The site on this target, the transposase TnpC homeodomain domain-containing protein from Enterobacteriaceae, posed a problem of mixed chemistry. Its helices displayed leucines, isoleucines and a methionine among glutamates, lysines and arginines, so a binder had to cover a long oily strip while accommodating the charges beside it.

Target sequence: MSQKYLIRIAELERLLSEQAEALRQKDQQLSLVEETEAFLRSALTRAEEKIEEDRTEREIEHLRAQIEKLRRMLFGTRSEKLRREVELAEALLKQREAPTKCHCIVEAPASVPAR

Starting binder, a 68-residue minibinder: MSEQARRIRDLIGIARGLIRIYEEYERMVEAAAAAGADPRDVARRLRESEASKRELRATIRRYEAMLQ

Here is the predicted structure of the unmutated complex.
Amino acid sequence: MSQKYLIRIAELERLLSEQAEALRQKDQQLSLVEETEAFLRSALTRAEEKIEEDRTEREIEHLRAQIEKLRRMLFGTRSEKLRREVELAEALLKQREAPTKCHCIVEAPASVPAR
Amino acid sequence: MSEQARRIRDLIGIARGLIRIYEEYERMVEAAAAAGADPRDVARRLRESEASKRELRATIRRYEAMLQ
């Protein structure tokens, strides 16, 4: 058996092994790029949701200012009915503010009335 | 409907409720005028109330546009 062929075969096997490793590294780089894209897309979606939430909070503050203006216009009136209606409007607006900061489980059990 | 769209719809309801309160206030001011209240004070209060209702109507139109 010619020793020339055995040497050439060993050289080819080494080259193939080197190419296989290079392909594995390129595949890892591609996977990282794909993961980075997915992360950035998810981050963009969360940022868009935050912008929309901030817009809604500003509109709630605008209505709160309108309620305060109405309260000042009613100052000195003796209409208990109108004052109670303004207080109801304020309570409804407060209920629409950002969700409760607490994810308390206590509000879930049946023995305590929900607020 | 998204949660933010629901919140905006609820704000429209509150704003309409405020307009109704201004309308009741206006009737009370008009009754005071019939009972002899100062005409200048009555006119001022009615003008301020109408300006406030106009602002609330513009706010409602803005909210409705946000729901499109």
């Amino acid at each position: 058996m010619s020793q020339k062929y055995l040497i050439r075969i060993a050289e080819l096997e080494r080259l193939l092994s080197e190419q296989a490793e290079a392909l594995r590294q390129k595949d890892q780089q591609l996977s990282l790029v794909e993961e980075t894209e997915a992360f950035l897309r998810s981050a963009l979606t969360r940022a868009e949701e935050k912008i929309e939430e901030d817009r809604t909070e500003r509109e709630i503050e605008h209505l709160r200012a309108q309620i305060e203006k109405l309260r000042r216009m009613l100052f000195g009136t003796r209409s208990e009915k109108l004052r109670r209606e303004v207080e109801l409007a304020e309570a409804l607006l407060k209920q629409r503010e950002a969700p409760t900061k607490c994810h308390c489980i206590v509000e879930a059990p049946a023995s305590v009335p929900a607020r | 409907m998204s949660e933010q769209a629901r919140r905006i719809r609820d704000l429209i309801g509150i704003a309409r409720g405020l307009i109704r309160i201004y309308e009741e206030y206006e009737r009370m001011v008009e009754a005071a005028a019939a009972a002899g209240a100062d005409p200048r004070d009555v006119a001022r209060r009615l003008r301020e109330s109408e300006a406030s209702k106009r602002e609330l109507r513009a706010t409602i139109r803005r909210y409705e546009a946000m729901l499109q």

All structures and binding changes described here were predicted by a computational model, and none was observed experimentally.

The binder's first helix lay along the oily strip, while its second mostly met polar target residues, including E59, H62, Q66 and K69. Each step made one or more replacements in the running best, initially the starting binder, and was compared with it.

Step 1 made the replacements Y22->F and Y63->L. On the first helix, Y22 had rested against target L70 and M73, and on the second, Y63 had hydrogen-bonded to target E59 and touched target L63. The pair was predicted to diminish binding and was dropped. No reliable bound arrangement emerged. Both replacements removed a hydroxyl, but their effects could not be separated.

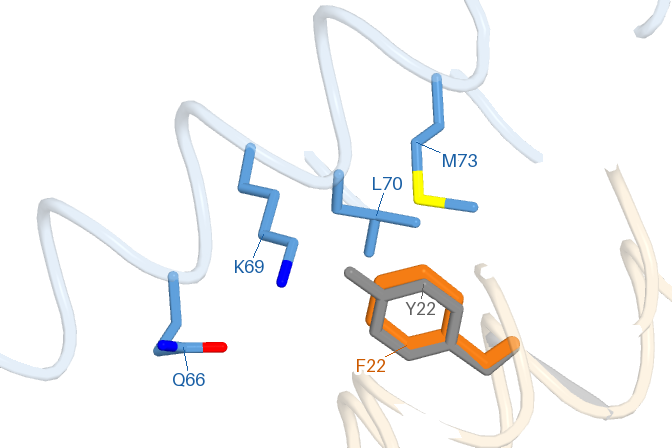
Y22->F overlaid on the earlier pose near target Q66, K69, L70 and M73, with the old side chain gray, the new one orange and target residues blue. In every panel, a dashed line is a polar contact in that particular model; the text counts only contacts that most of the models share.

Step 2 combined D10->L, L11->A, Y22->L and L56->F. D10 had formed a salt bridge with target R96, L11 had lain against target I60 and L63, Y22 against target L70 and M73, and L56 against target Q66. Predicted binding diminished sharply, and the set was discarded. The model could not place this variant with confidence. Shrinking L11 may have left a hydrophobic gap, though any of the four could have contributed.

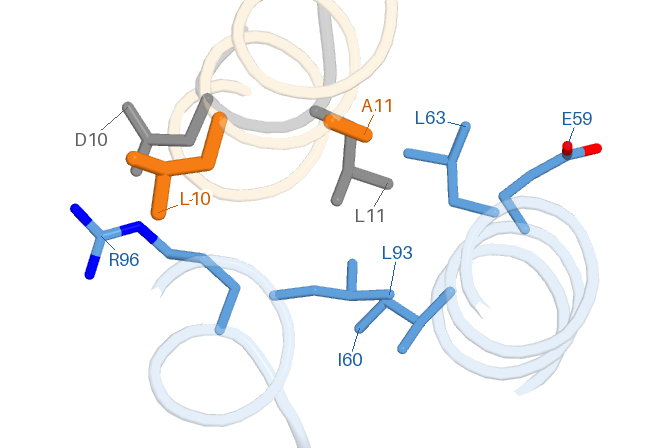
L11->A and D10->L overlaid on the earlier pose, with target I60, L63 and R96.

Step 3 tried E24->Y alone, on the first helix. The glutamate had paired with target K81 and touched target L82, while sitting near the like charge of target E85. Tyrosine was predicted to diminish binding greatly and was not kept. Its pose was uncertain, so the ring may have fitted poorly here, or the lost salt bridge may have mattered.

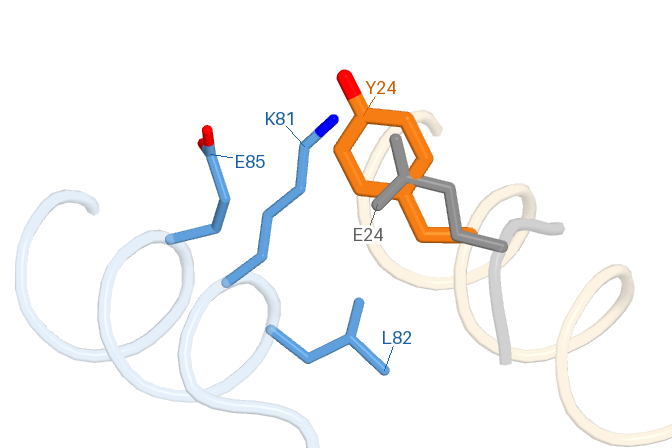
E24->Y beside target K81, L82 and E85.

Step 4 brought R7->D and S52->T. R7 had touched target T56, formed a salt bridge with target E57 and hydrogen-bonded to the backbone of target R96, while S52 had hydrogen-bonded to target K69. The model predicted greatly diminished binding, and both were set aside. No dependable pose was found. An aspartate facing E57 would turn attraction into repulsion, a plausible cause, although threonine's added branch was not tested separately.

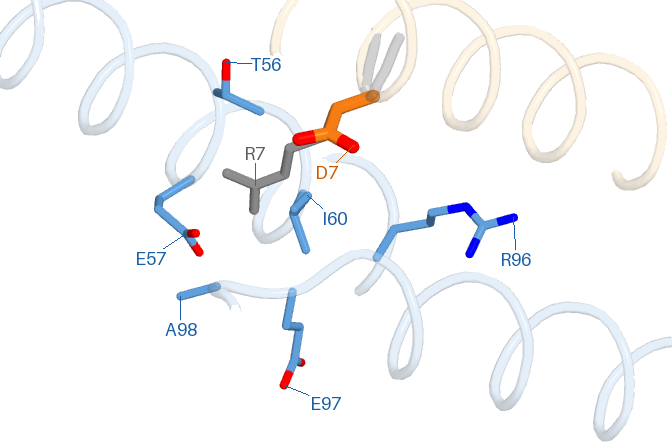
R7->D overlaid on the earlier pose, among target T56, E57 and R96.

Step 5 paired D10->F with T59->A, changing the salt-bridge partner of target R96 and a second-helix threonine that had hydrogen-bonded to target H62. Together they were predicted to boost binding, and the variant became the running best. F10 lay against target L92, L93 and R96, while A59 had no lasting contact, and binder I14 traded target L93 for target L63. A ring covering two leucines and the arginine's aliphatic stem probably outweighed the lost polar bonds, though it was not tested alone.

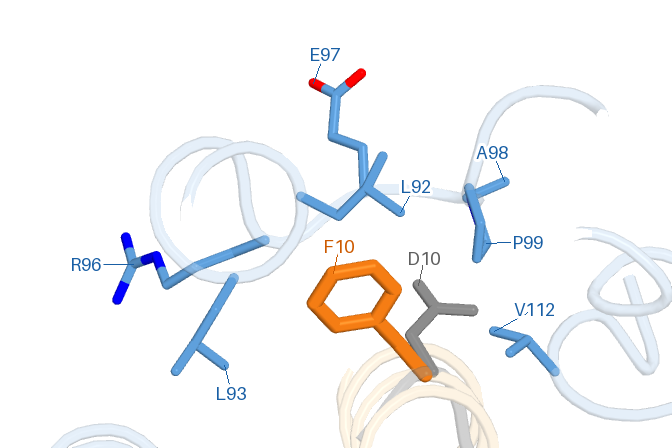
D10->F with target L92, L93 and R96, the old binder overlaid on the new pose.

Step 6 introduced E24->G and A59->G. E24 still met target K81 and L82, whereas A59 had no regular partner. Predicted binding was essentially unchanged, so the running best stood. G24 only grazed L82, and G59 made no lasting contact. Binder Y22 gained a hydrogen bond to target Q66, while binder Y25 and Y63 lost touch with target L74 and L63, respectively. The K81 salt bridge thus looked dispensable, which pointed to bulk as tyrosine's likelier problem in step 3.

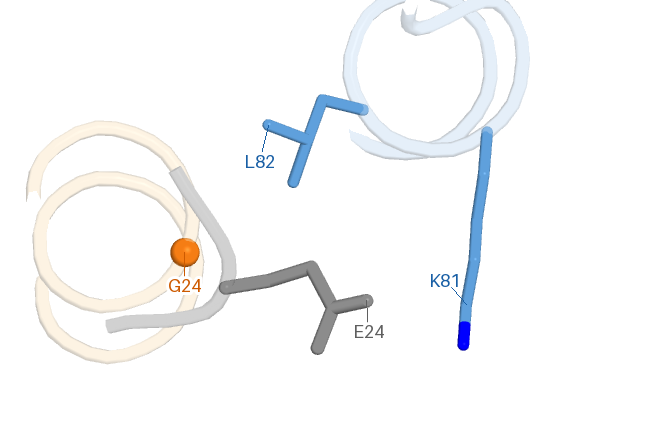
E24->G next to target K81 and L82.

Step 7 was the single replacement L18->K, in the middle of the first helix, where leucine had nestled against target I67. This was predicted to diminish binding severely, and the leucine stayed. The variant had no trustworthy pose. Lysine would have carried a charge into the oily strip, where shedding its water would probably be costly.

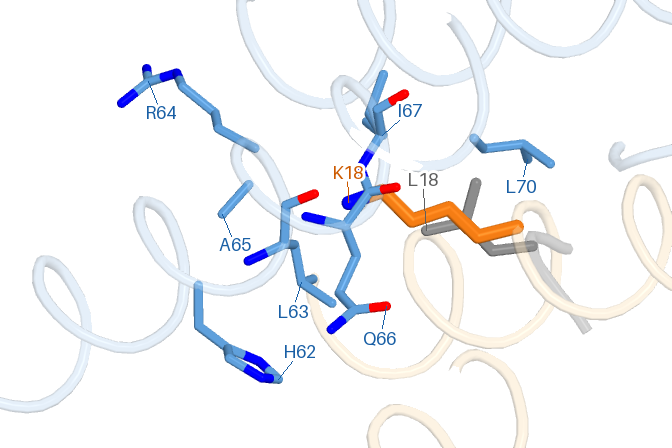
L18->K overlaid on the earlier pose, near target L63, I67 and L70.

Step 8 made V42->A at a second-helix position with no regular target contact. The prediction left binding about where it had been, and the replacement was not adopted. Alanine also stayed clear of the target, which likely explained the tolerance, although binder Q4 lost a hydrogen bond to the backbone of target E52.

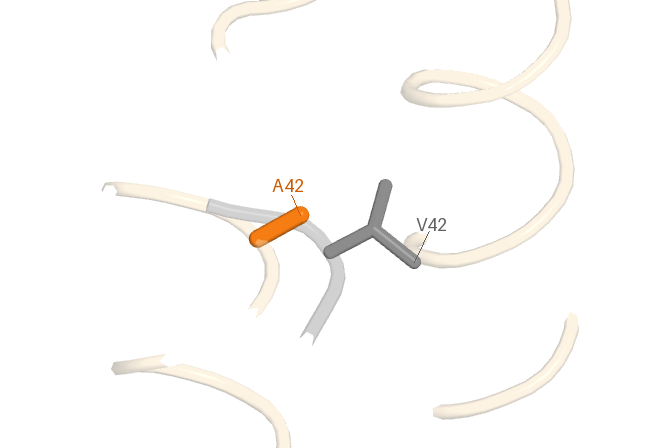
V42->A, with no target residue close enough to be drawn.

Step 9 tested E55->L on the second helix, where the glutamate had hydrogen-bonded to target Q66. Leucine was predicted to diminish binding and was left behind. It barely reached Q66. A nonpolar side chain probably suited this polar border poorly, giving up a hydrogen bond with little burial in return.

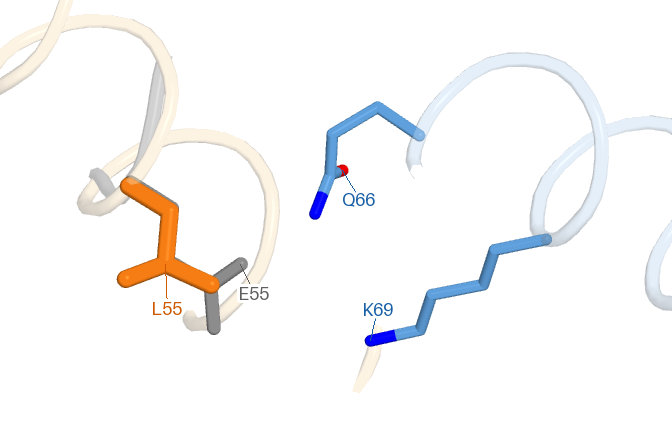
E55->L beside target Q66 and K69.

Step 10 reversed two first-helix charges with R9->E and R20->E. Neither arginine had held a persistent target contact. No appreciable change in binding was predicted, and the running best was retained. The glutamates found no partners either, suggesting that charge mattered little at these positions.

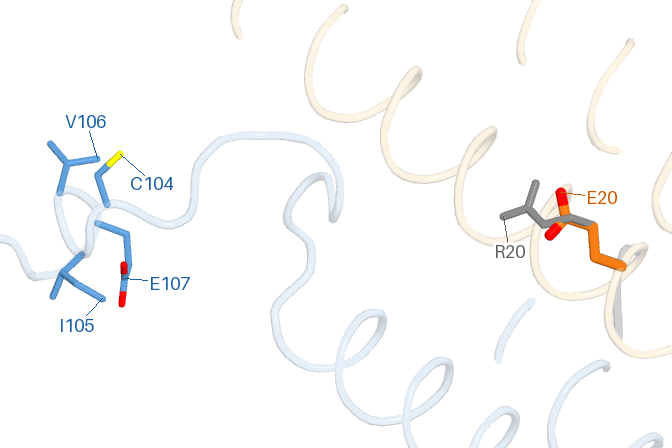
R20->E with target C104, I105, V106 and E107.

Step 11 joined R16->S to I21->Y on the first helix. R16 had lacked a regular partner, while I21 had fitted among target L70, E85 and V86. Binding was predicted to diminish steeply, and neither went forward. The model settled on no convincing pose. Crowding by tyrosine in a space that had suited isoleucine seemed the likelier cause, though serine could also have weakened the helix.

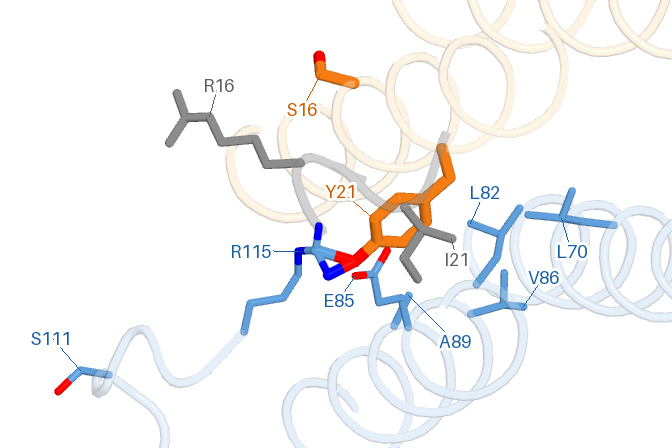
I21->Y and R16->S with target residues including L70, E85 and V86.

Step 12 made four aromatic replacements: R7->Y, F10->W, L56->Y and Y63->W. R7 had met target T56 and E57, F10 target L92, L93 and R96, L56 target Q66, and Y63 target E59 and L63. The combination was predicted to diminish binding heavily and was abandoned. Without a credible pose, no single cause could be assigned, but the added bulk and the removal of R7's charge were both candidates.

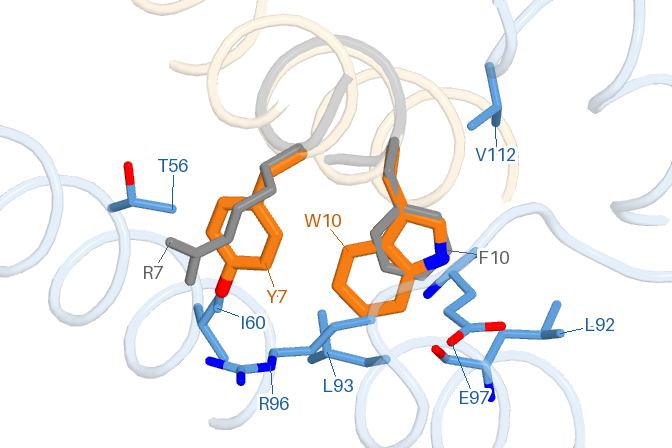
R7->Y and F10->W overlaid on the earlier pose, with target T56, L92, L93 and R96.

Step 13 tried Y22->H, where tyrosine had leaned on target L70 and M73. The model predicted a boost in binding, making this the running best. Histidine kept both contacts, and binder L18 now reached target L70 too. A smaller ring that retained some polarity may have let the helix settle closer. Phenylalanine and leucine had been tried here only alongside other replacements, so they offered no clean comparison.

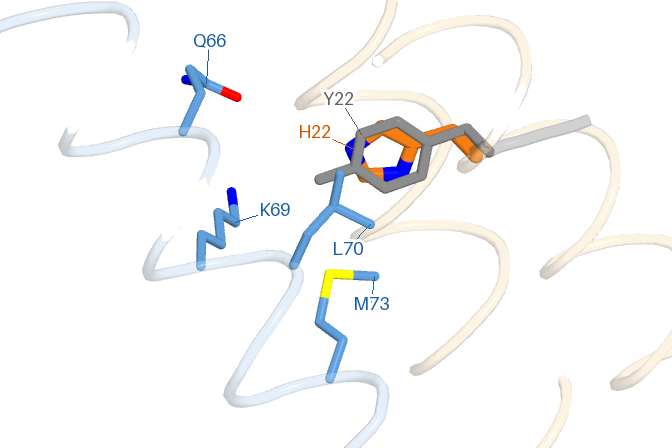
Y22->H beside target Q66, K69, L70 and M73.

Step 14 made E48->W on the second helix, where the glutamate had only brushed target M73. Predicted binding was greatly diminished, so E48 remained. The variant could not be positioned reliably. Tryptophan may have lacked room beside M73, which the first helix already covered, but the contacts did not establish this.

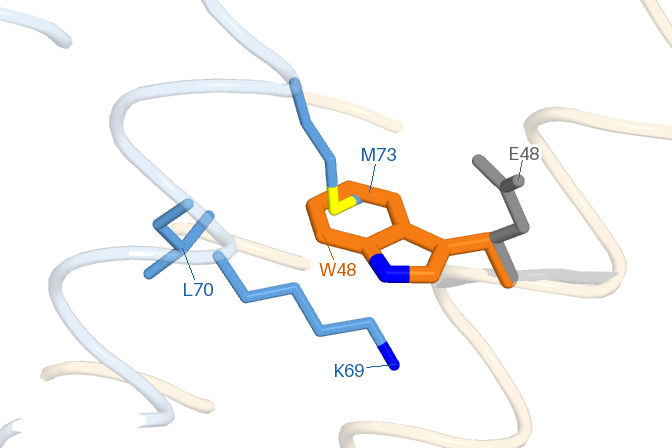
E48->W overlaid on the earlier pose, near target K69, L70 and M73.

Step 15 combined I14->T, E24->A, S52->R and R62->M. I14 had touched target L63 and L92, and E24 target L82. S52 had hydrogen-bonded to target K69, and R62 had formed a salt bridge with target E59. These were predicted to diminish binding by a wide margin, and none was kept. No firm pose resulted. A polar threonine in the oily strip, an arginine facing K69 and the lost bridge were all possible causes.

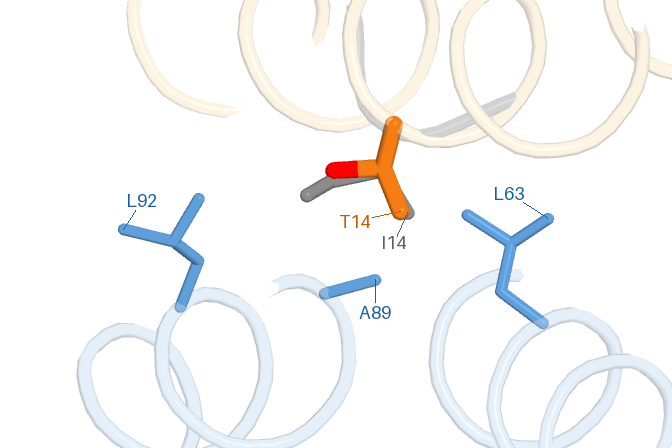
I14->T overlaid on the earlier pose, with target L63, A89 and L92.

Step 16 tested L11->M, at the leucine seated against target I60 and L63. Binding was predicted to hold roughly level, and the running best stayed. Methionine preserved both contacts and extended to target T56 and E59. Either side chain apparently covered the hydrophobic patch adequately, and touching more residues brought no evident benefit.

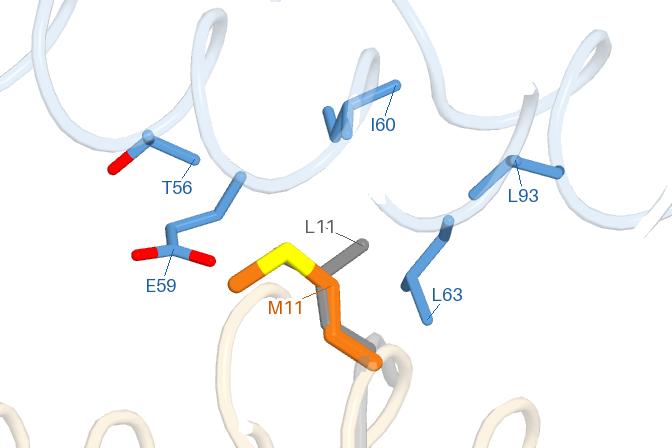
L11->M among target T56, E59, I60, L63 and L93.

Step 17 brought together G17->M on the first helix and E55->D, Y63->L and E64->R on the second. G17 and E64 had had no regular partners, E55 had hydrogen-bonded to target Q66, and Y63 had hydrogen-bonded to target E59 and touched target L63. The set was predicted to boost binding and became the running best.

M17 lay across target L88, A89 and L92. Binder D55 only skimmed target H62 and Q66, binder L63 rested on target E59, and R64 had no lasting contact. Elsewhere, binder R7 regained its bridge to target E57, binder M66 reached target T56, and target L93 passed from binder F10 to I14. Covering a bare hydrophobic patch with methionine, which also favors helices more than glycine does, was an appealing explanation, but no variant isolated it.

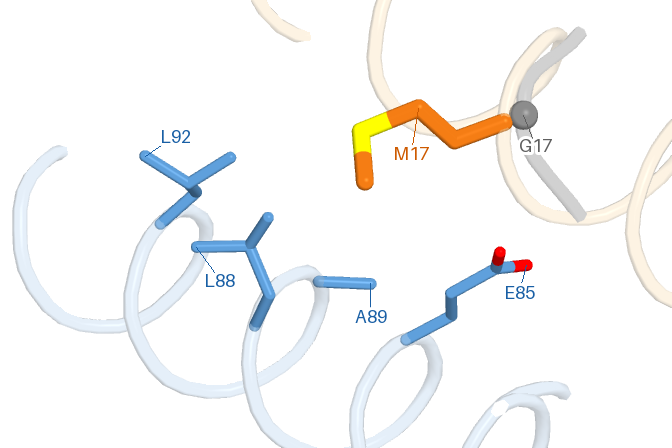
G17->M with target E85, L88, A89 and L92.

Step 18 made L56->Y and M66->D on the second helix. L56 had lain against target Q66, and M66 against target R55 and T56. A large drop in binding was predicted, and the pair was discarded. Y56 still touched Q66 and D66 formed a salt bridge with R55, but binder L18 lost target L70 and binder S52 lost its hydrogen bond to target K69. The new bridge apparently could not make up for the disturbed fit, for which either replacement could have been responsible.

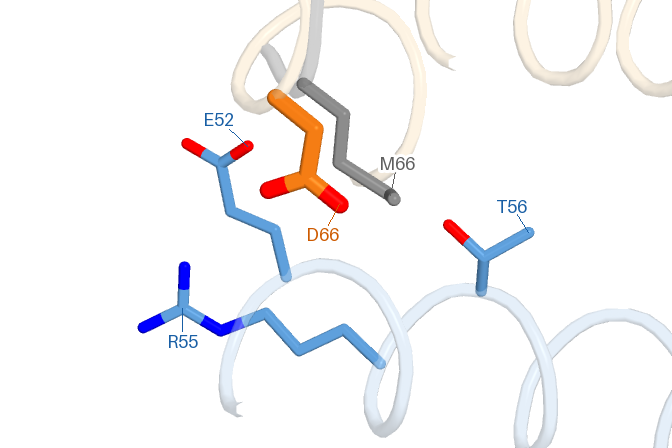
M66->D near target E52, R55 and T56.

The overall best was the design from step 17, carrying D10->F, G17->M, Y22->H, E55->D, T59->A, Y63->L and E64->R. It had a confidently modelled interface and was predicted to bind far better than the starting binder.

Final sequence: MSEQARRIRFLIGIARMLIRIHEEYERMVEAAAAAGADPRDVARRLRESEASKRDLRAAIRRLRAMLQ

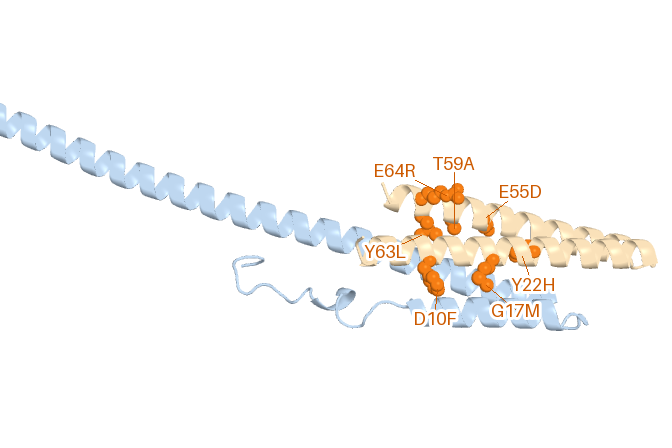
The whole final complex, with the target pale blue, the binder pale orange and side chains that differ from the start as orange spheres.

The predictions favored a continuous hydrophobic face on the binder's first helix. That meant leucine or methionine at 11 against target I60 and L63, leucine at 18 against target I67 and L70, and isoleucine at 21 against target L70 and V86. Binder F10, I14 and M17 together covered the target from L88 to R96, although F10 and M17 had each arrived with other replacements. Histidine was preferred to tyrosine at 22, beside target L70 and M73. Binder Y25 and M28 extended the face to target L74, T77 and L82, but were never varied.

Around that face, the favored design kept binder R7 opposite target E57, R62 opposite target E59 and S52 beside target K69, none of which was tested alone. Binder position 55 appeared to suit an acidic side chain better than leucine, while 9, 20 and 42 tolerated the replacements tried, as did 24 when made smaller. The predictions argued most directly against lysine at 18 and large rings at 24 or 48, and less directly against large rings at 21 or 56 and an acid at 7. Overall, they favored covering the target's nonpolar surface with well-fitting side chains over adding bulk or preserving every salt bridge.